# Side-chain preferences at the interface of a minibinder and an RNHCP domain protein

The target was a bacterial RNHCP domain-containing protein, or possibly a single domain of it. Its binding site lay mainly on two helices and a loop between them, with a small contribution from strands near the N-terminus. The binder was a helical protein of 78 residues that faced this site with its third and fourth helices.

Target sequence: MKKHGHYCKVCGEYKANEKFSGKGHAAHICKSCASLPPEKQAEQMTVNRLLNLPWRLSKEQISWLKNRMKDKRPEVRALAKEQYEMRFPPKRLEDIEDDFIE

Starting binder sequence: SLREVYREFAELVRKESKSETFKHNAEILRRYIENGTKEEIKNQLDTLMKNARAALPKQEHARRAQRLLFRMLHLVEQ

Modelled complex:
């Protein structure tokens, strides 16, 4: 036999079944995350969504990502900026051919 | 440089991924970097991007892999 587990919807980690409260499909939230305040749970779920964005984004996904760059939660803002700049770096510096050839 | 970023990416994959398919696809990228077209490299990067989160379960490792893959993409396009 083998160990089965689930991805936690909040932290995004794969964990063994005993790390969950036993409700198989309901929330898929591990015990550690379930003990977090609801605001922290929502924050981590947004972090997970950011980390699961496809590398080529639709217009809707770009809009969503830009809105997350203005999210009131600082960790979400920072990660959203990171995810955005990975895809759309400030190419103006490279288009200028070095700052002063220095 | 592209090769330097690839080496860092390949080392991360070797150490942290248990996906033999992902490791194989990372090796295919090396081949294209050495002797392939820009389009072949970009297509292989796309494949790795789609699978990085699943192949690297820890968030820290997936974030590093994503940064390295995008960095390689931008170097190819430059």

All structures and effects on binding were computed, and are presumably reasonable estimates rather than measurements. Each trial was made from, and compared with, the parent sequence, meaning the best design up to that point.

## Helix 4 and the target's helical face

In the first trial, F70M was predicted to impair binding. The binder's Phe70 had rested against Trp55, Met86 and Arg87 of the target, whereas the methionine variant could not be placed with confidence. A flexible thioether may have been a poor substitute for a broad aromatic ring.

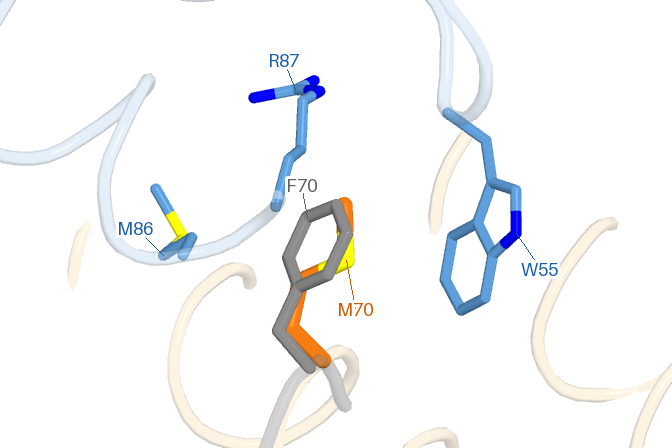
F70M beside target Trp55, Met86 and Arg87, with the old side chain in gray, the new one in orange and target residues in blue. Each close-up shows one of several predicted models, with close polar atoms joined by dashes; the text goes by what most predictions agree on, which may be fewer bonds.

R67L left the prediction essentially unchanged and was not retained. Leucine gave up the salt bridge to target Glu82 but still touched Met86, while binder Arg53 gained contacts with target Cys11 and Gly12. The salt bridge was apparently either dispensable or compensated.

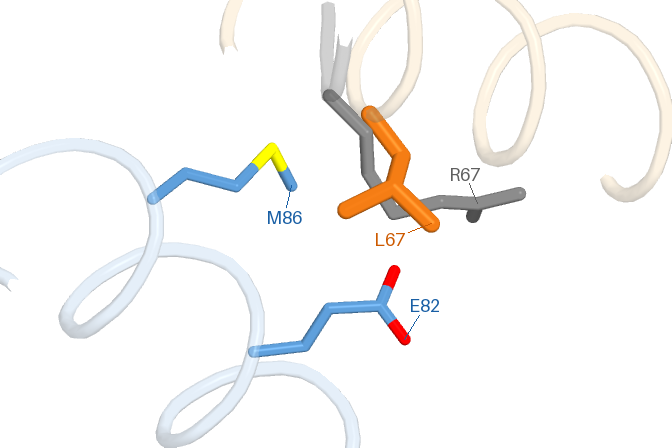
R67L with target Glu82 and Met86.

With Q66E, the modelled interface deteriorated sharply. Binder Gln66 had formed hydrogen bonds to the target's Gln83 and the backbone of Leu51, and no reliable pose emerged for the variant. Glutamate has a similar shape but adds a charge and cannot donate hydrogen bonds, which probably made it unsuitable here.

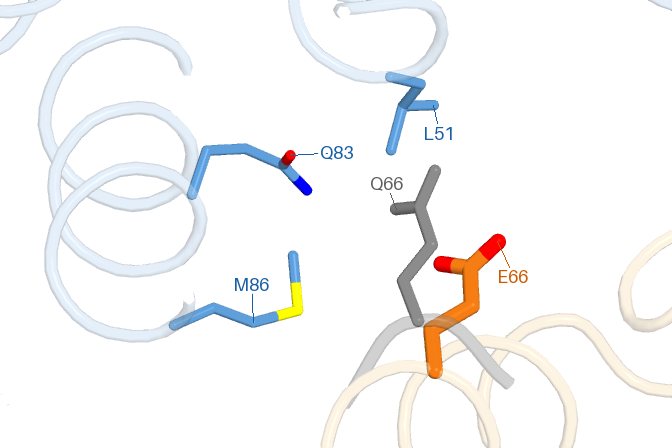
Q66E among target Leu51, Gln83 and Met86.

## The Trp55 loop and the target's C-terminal tail

D46E came out far ahead in the prediction and entered the parent sequence. Binder Asp46 had both touched target Trp55 and hydrogen-bonded to it. Glutamate kept only the packing contact, and the binder shifted its position. The additional methylene may have allowed a better overall fit, although the contacts alone did not explain so large a gain.

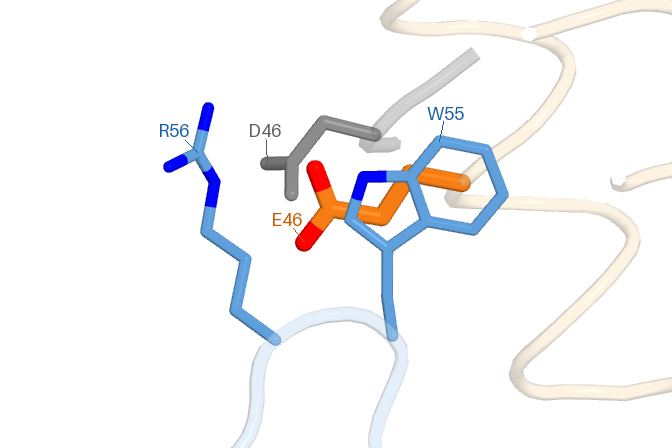
D46E next to target Trp55 and Arg56.

E4R, on helix 1, made no appreciable difference to predicted binding and was set aside. Unlike the glutamate, which had no stable partner, arginine hydrogen-bonded to the backbone of target Phe100. Binder Glu46 also gained a salt bridge to target Arg56, so added polar contacts did not necessarily make a better design.

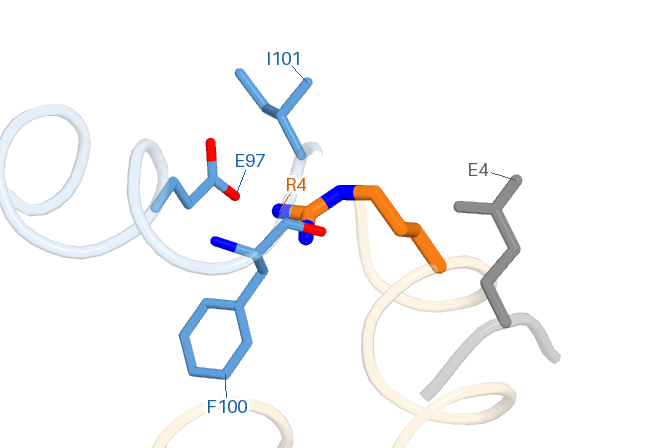
E4R near target Glu97, Phe100 and Ile101.

Together, M49W and R67D were predicted to destabilize the complex. Tryptophan reached target Pro54 as well as the Trp55 that methionine had touched, while aspartate stayed against target Met86 but lost the salt bridge to Glu82. Repulsion between the acidic groups could have outweighed the new contacts, including those made by binder Arg53 and His74, but neither mutation was tested alone.

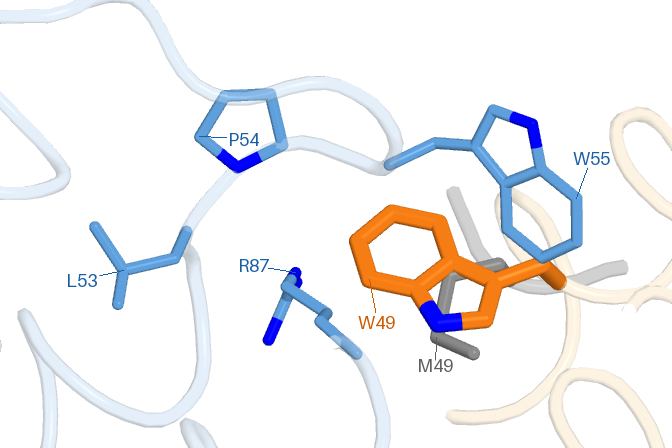
M49W with target Leu53, Pro54, Trp55 and Arg87.

## The surface around target Leu51 and Asn52

The modelled interface improved with A62L, which was carried forward. Alanine had made no consistent contact, whereas leucine reached target Leu51. The longer aliphatic side chain probably helped to shield this hydrophobic residue from water.

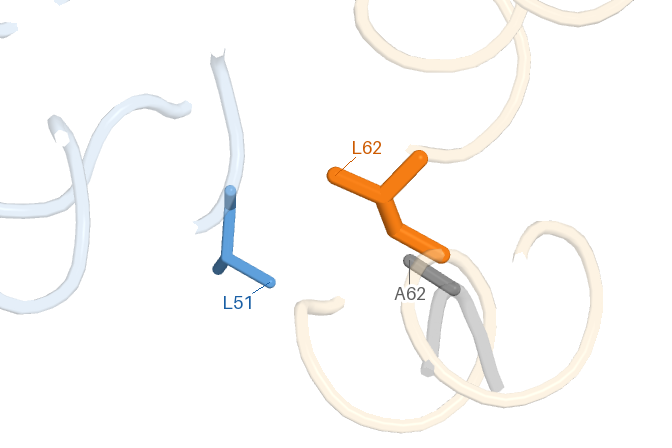
A62L beside target Leu51.

Q66F was predicted to impair binding severely. The hydrogen bonds to the target's Leu51 backbone and Gln83 disappeared, and the ring only grazed Met86. Binder Leu45, Arg63 and Arg67 lost packing contacts as well. Taken with Q66E, this suggested that the site needed a neutral amide able to donate hydrogen bonds.

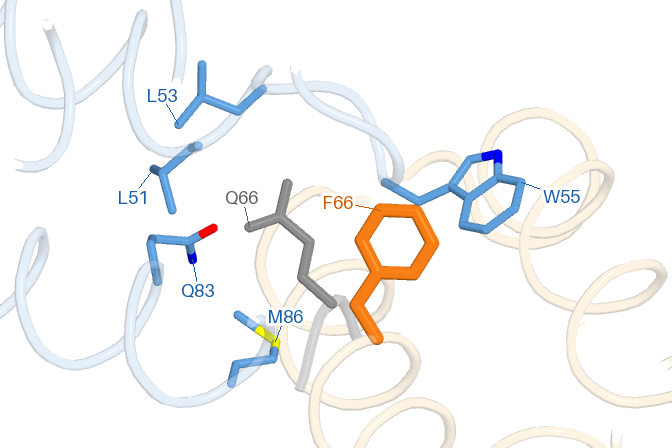
Q66F among target Leu51, Leu53, Trp55, Gln83 and Met86.

R53K came out level in the prediction and was not adopted. Arginine had lain against target Tyr7 and Asn52 and hydrogen-bonded to the latter. Lysine remained beside Asn52 and bonded to target Asn48 instead, apparently an even exchange.

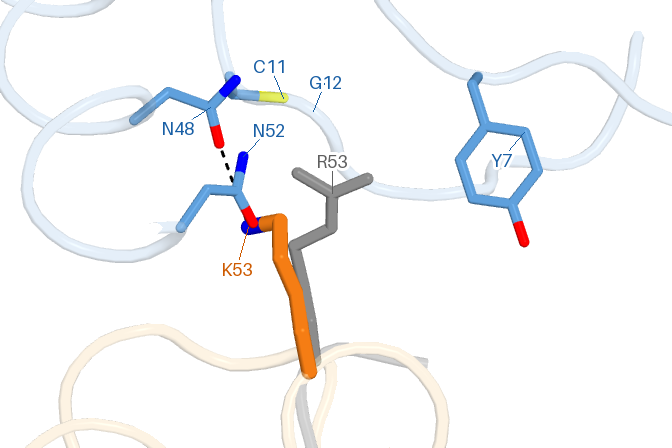
R53K with target Tyr7, Asn48 and Asn52.

## Helices 3 and 4 across the site

L45R fell far behind in the prediction. Binder Leu45 had packed against target Trp55, but arginine found no lasting partner, and binder Arg53 lost contact with target Tyr7. The likely cost was the replacement of a nonpolar neighbour of the indole ring with a charged group that prefers water.

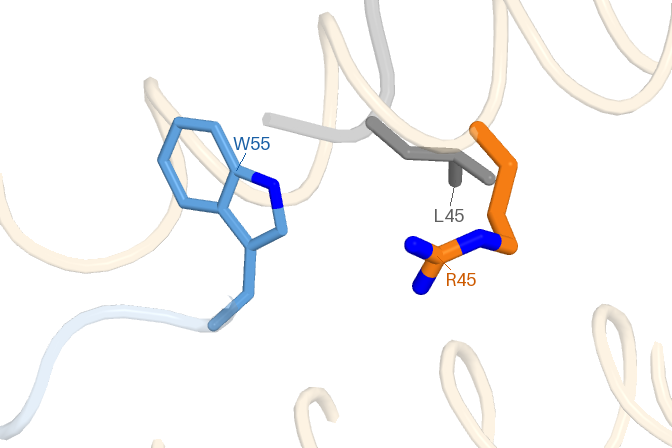
L45R beside target Trp55.

The combination of R63N and F70E was predicted to destabilize the complex greatly. Binder Arg63 had spanned target Leu51 and Leu79 and formed a salt bridge with Glu82, while binder Phe70 had covered target Trp55, Met86 and Arg87. The variant had no dependable pose. Both mutations removed nonpolar surface, and their contributions could not be separated.

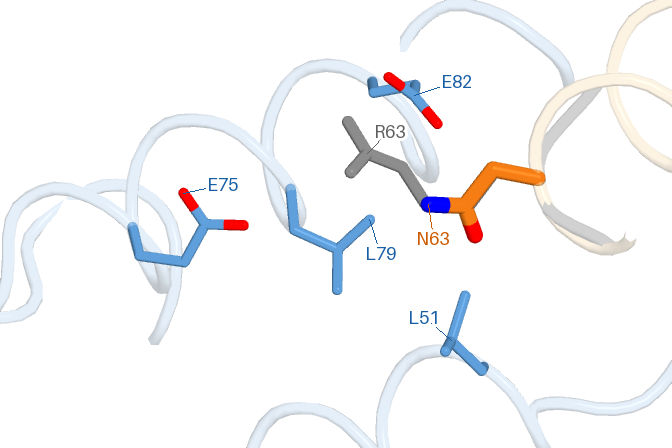
R63N, with the variant laid onto the earlier design's pose, near target Leu51, Glu75, Leu79 and Glu82.

When E46D was paired with F70M, the modelled interface deteriorated. Aspartate exchanged packing against target Trp55 for a hydrogen bond, and methionine kept the same partners as phenylalanine. Binder His74 gained contacts with target Arg87, while binder Arg53 and Arg67 lost some packing. F70M had been unfavourable alone, but either mutation could have contributed here.

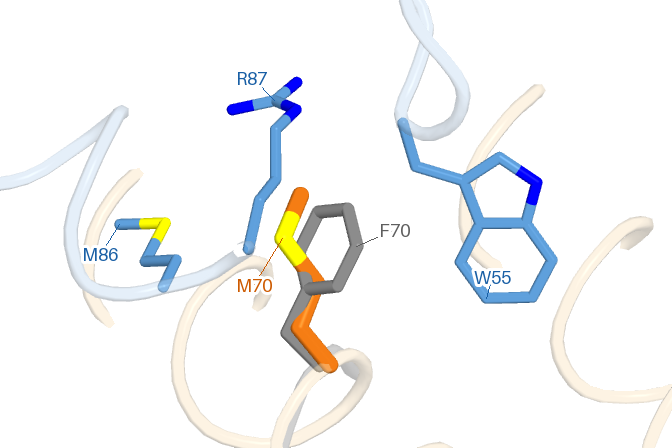
F70M with target Trp55, Met86 and Arg87.

Predicted binding was little affected by R53Y, and the parent sequence was kept. Tyrosine lay against target Leu51 and Asn52, giving up arginine's contact with Tyr7 and its hydrogen bond to Asn52. As with lysine, the position seemed to accept different ways of covering this patch.

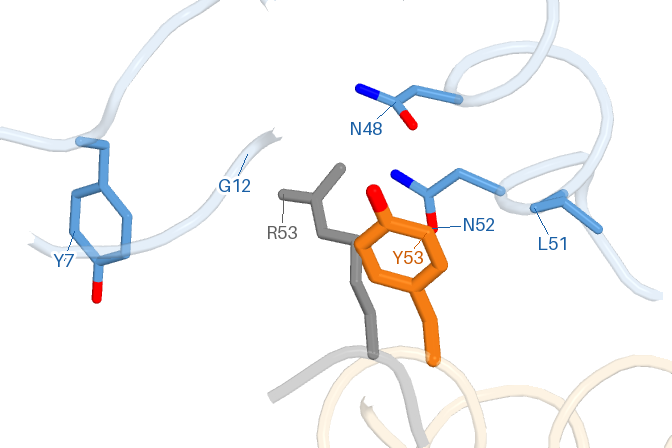
R53Y near target Tyr7, Leu51 and Asn52.

R63K came out behind in the prediction. Lysine preserved the salt bridge to target Glu82 and the contact with Leu79 but no longer touched Leu51, and binder Arg67 lost its own bridge to Glu82. Positive charge alone therefore seemed insufficient, with arginine's reach and flat guanidinium group probably also contributing.

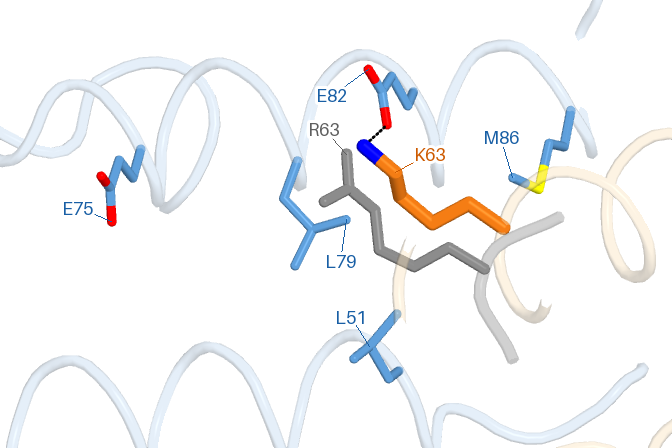
R63K among target Leu51, Leu79 and Glu82.

## The binder's connecting loop and the surroundings of Trp55

P57K was neutral in the prediction and was not kept. In the loop between binder helices 3 and 4, proline and lysine alike only brushed target Glu13, and the added charge formed no salt bridge.

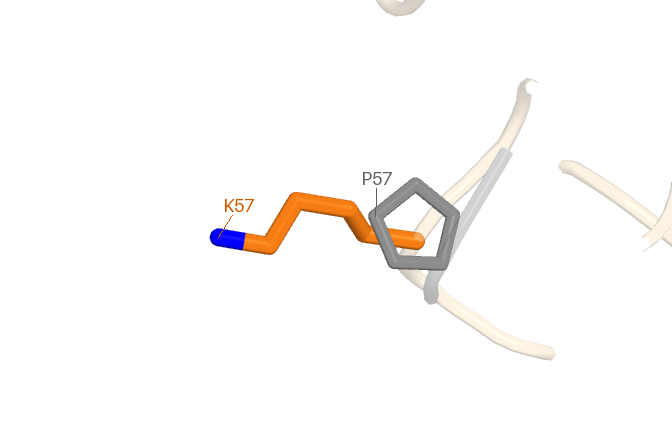
P57K, with no target residue close enough to be drawn.

On its own, E46D was predicted to impair binding. Aspartate again hydrogen-bonded to target Trp55 where glutamate had packed against it. This agreed with the earlier D46E result and suggested that the longer side chain's fit mattered more than the hydrogen bond.

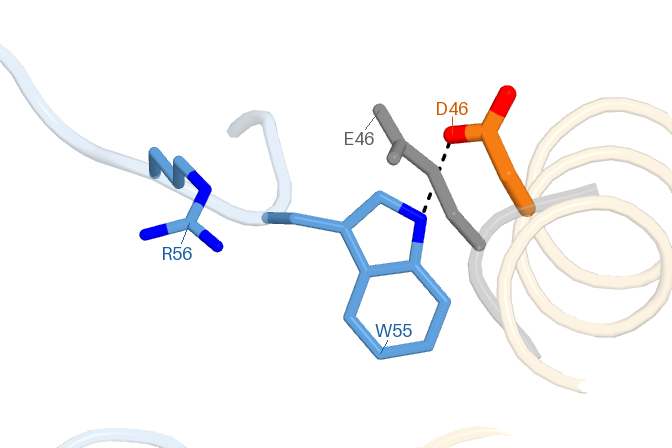
E46D next to target Trp55 and Arg56.

With P57R, the modelled interface neither improved nor deteriorated, and proline was retained. Arginine skimmed target Tyr14 in addition to Glu13, but the position was probably too peripheral to matter.

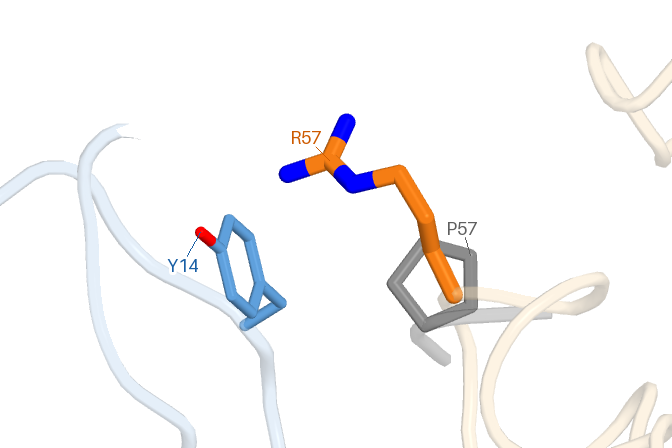
P57R near target Tyr14.

E4R and M49F together were predicted to stabilize the complex, and both were carried forward. Phenylalanine extended methionine's contact with target Trp55 to Pro54, and binder His74 settled against target Arg87. Binder Arg4 had no steady partner and had been neutral in an earlier parent sequence, so M49F was the likelier cause. Aromatic rings often pack well against proline. Tryptophan had reached the same residues, but its greater bulk or the accompanying R67D may have cancelled any benefit.

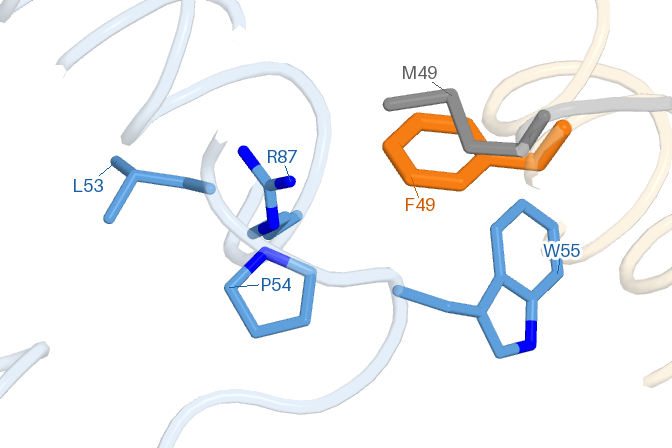
M49F with target Leu53, Pro54, Trp55 and Arg87.

L73F left predicted binding about where it was and was not adopted. Both side chains lay against target Trp55, and binder His74 lost its contact with target Arg87. The larger ring reached no additional partner.

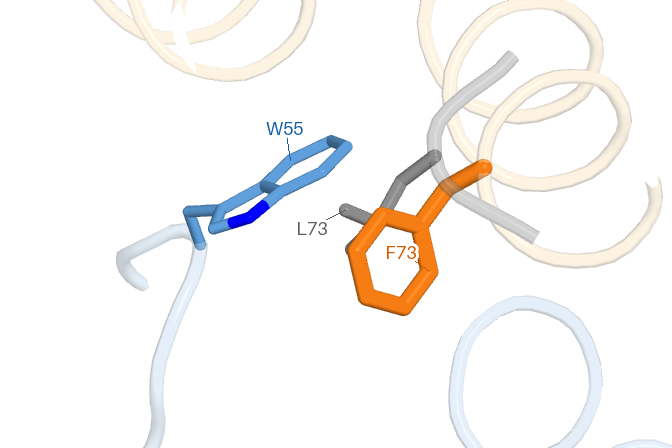
L73F beside target Trp55.

## The interface as a whole

The best design carried E4R, D46E, M49F and A62L. It came out far ahead of the starting sequence in the prediction, and its interface was modelled with confidence.

Final binder sequence: SLRRVYREFAELVRKESKSETFKHNAEILRRYIENGTKEEIKNQLETLFKNARAALPKQEHLRRAQRLLFRMLHLVEQ

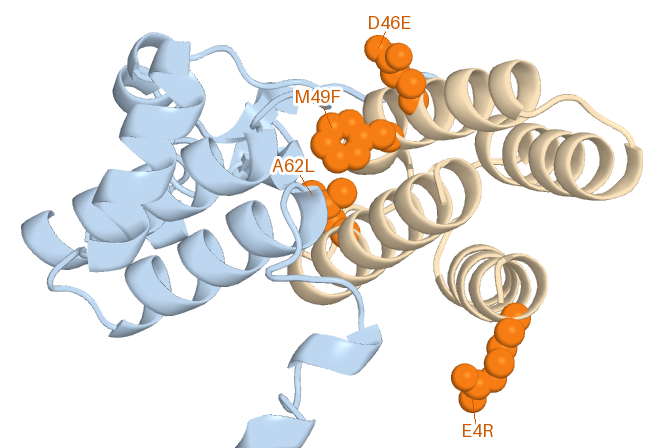
The final complex, with the target in pale blue, the binder in pale orange and side chains that differ from the start as orange spheres.

The predictions favoured a binder that surrounded target Trp55 with largely nonpolar surface, supplied by Leu45, Glu46 and Phe49 on helix 3 and by Leu69, Phe70 and Leu73 on helix 4. Glutamate was preferred to aspartate at position 46, and phenylalanine to methionine at 70 and probably at 49. Next to this cluster, they favoured glutamine at 66 for hydrogen bonding to the target's Leu51 backbone and Gln83, and arginine at 63 for combining hydrophobic contact with a salt bridge to target Glu82. Leucine was preferred to alanine at 62, although its contact with target Leu51 was not a steady feature of the final model.

Binder positions 4, 53, 57 and 73 tolerated the substitutions tried, and position 67 tolerated leucine. The predictions argued most strongly against placing arginine at 45 or replacing Gln66 with an acidic or aromatic residue. Acidic residues at 67 and 70 and asparagine at 63 also appeared best avoided, although that evidence came only from paired mutations.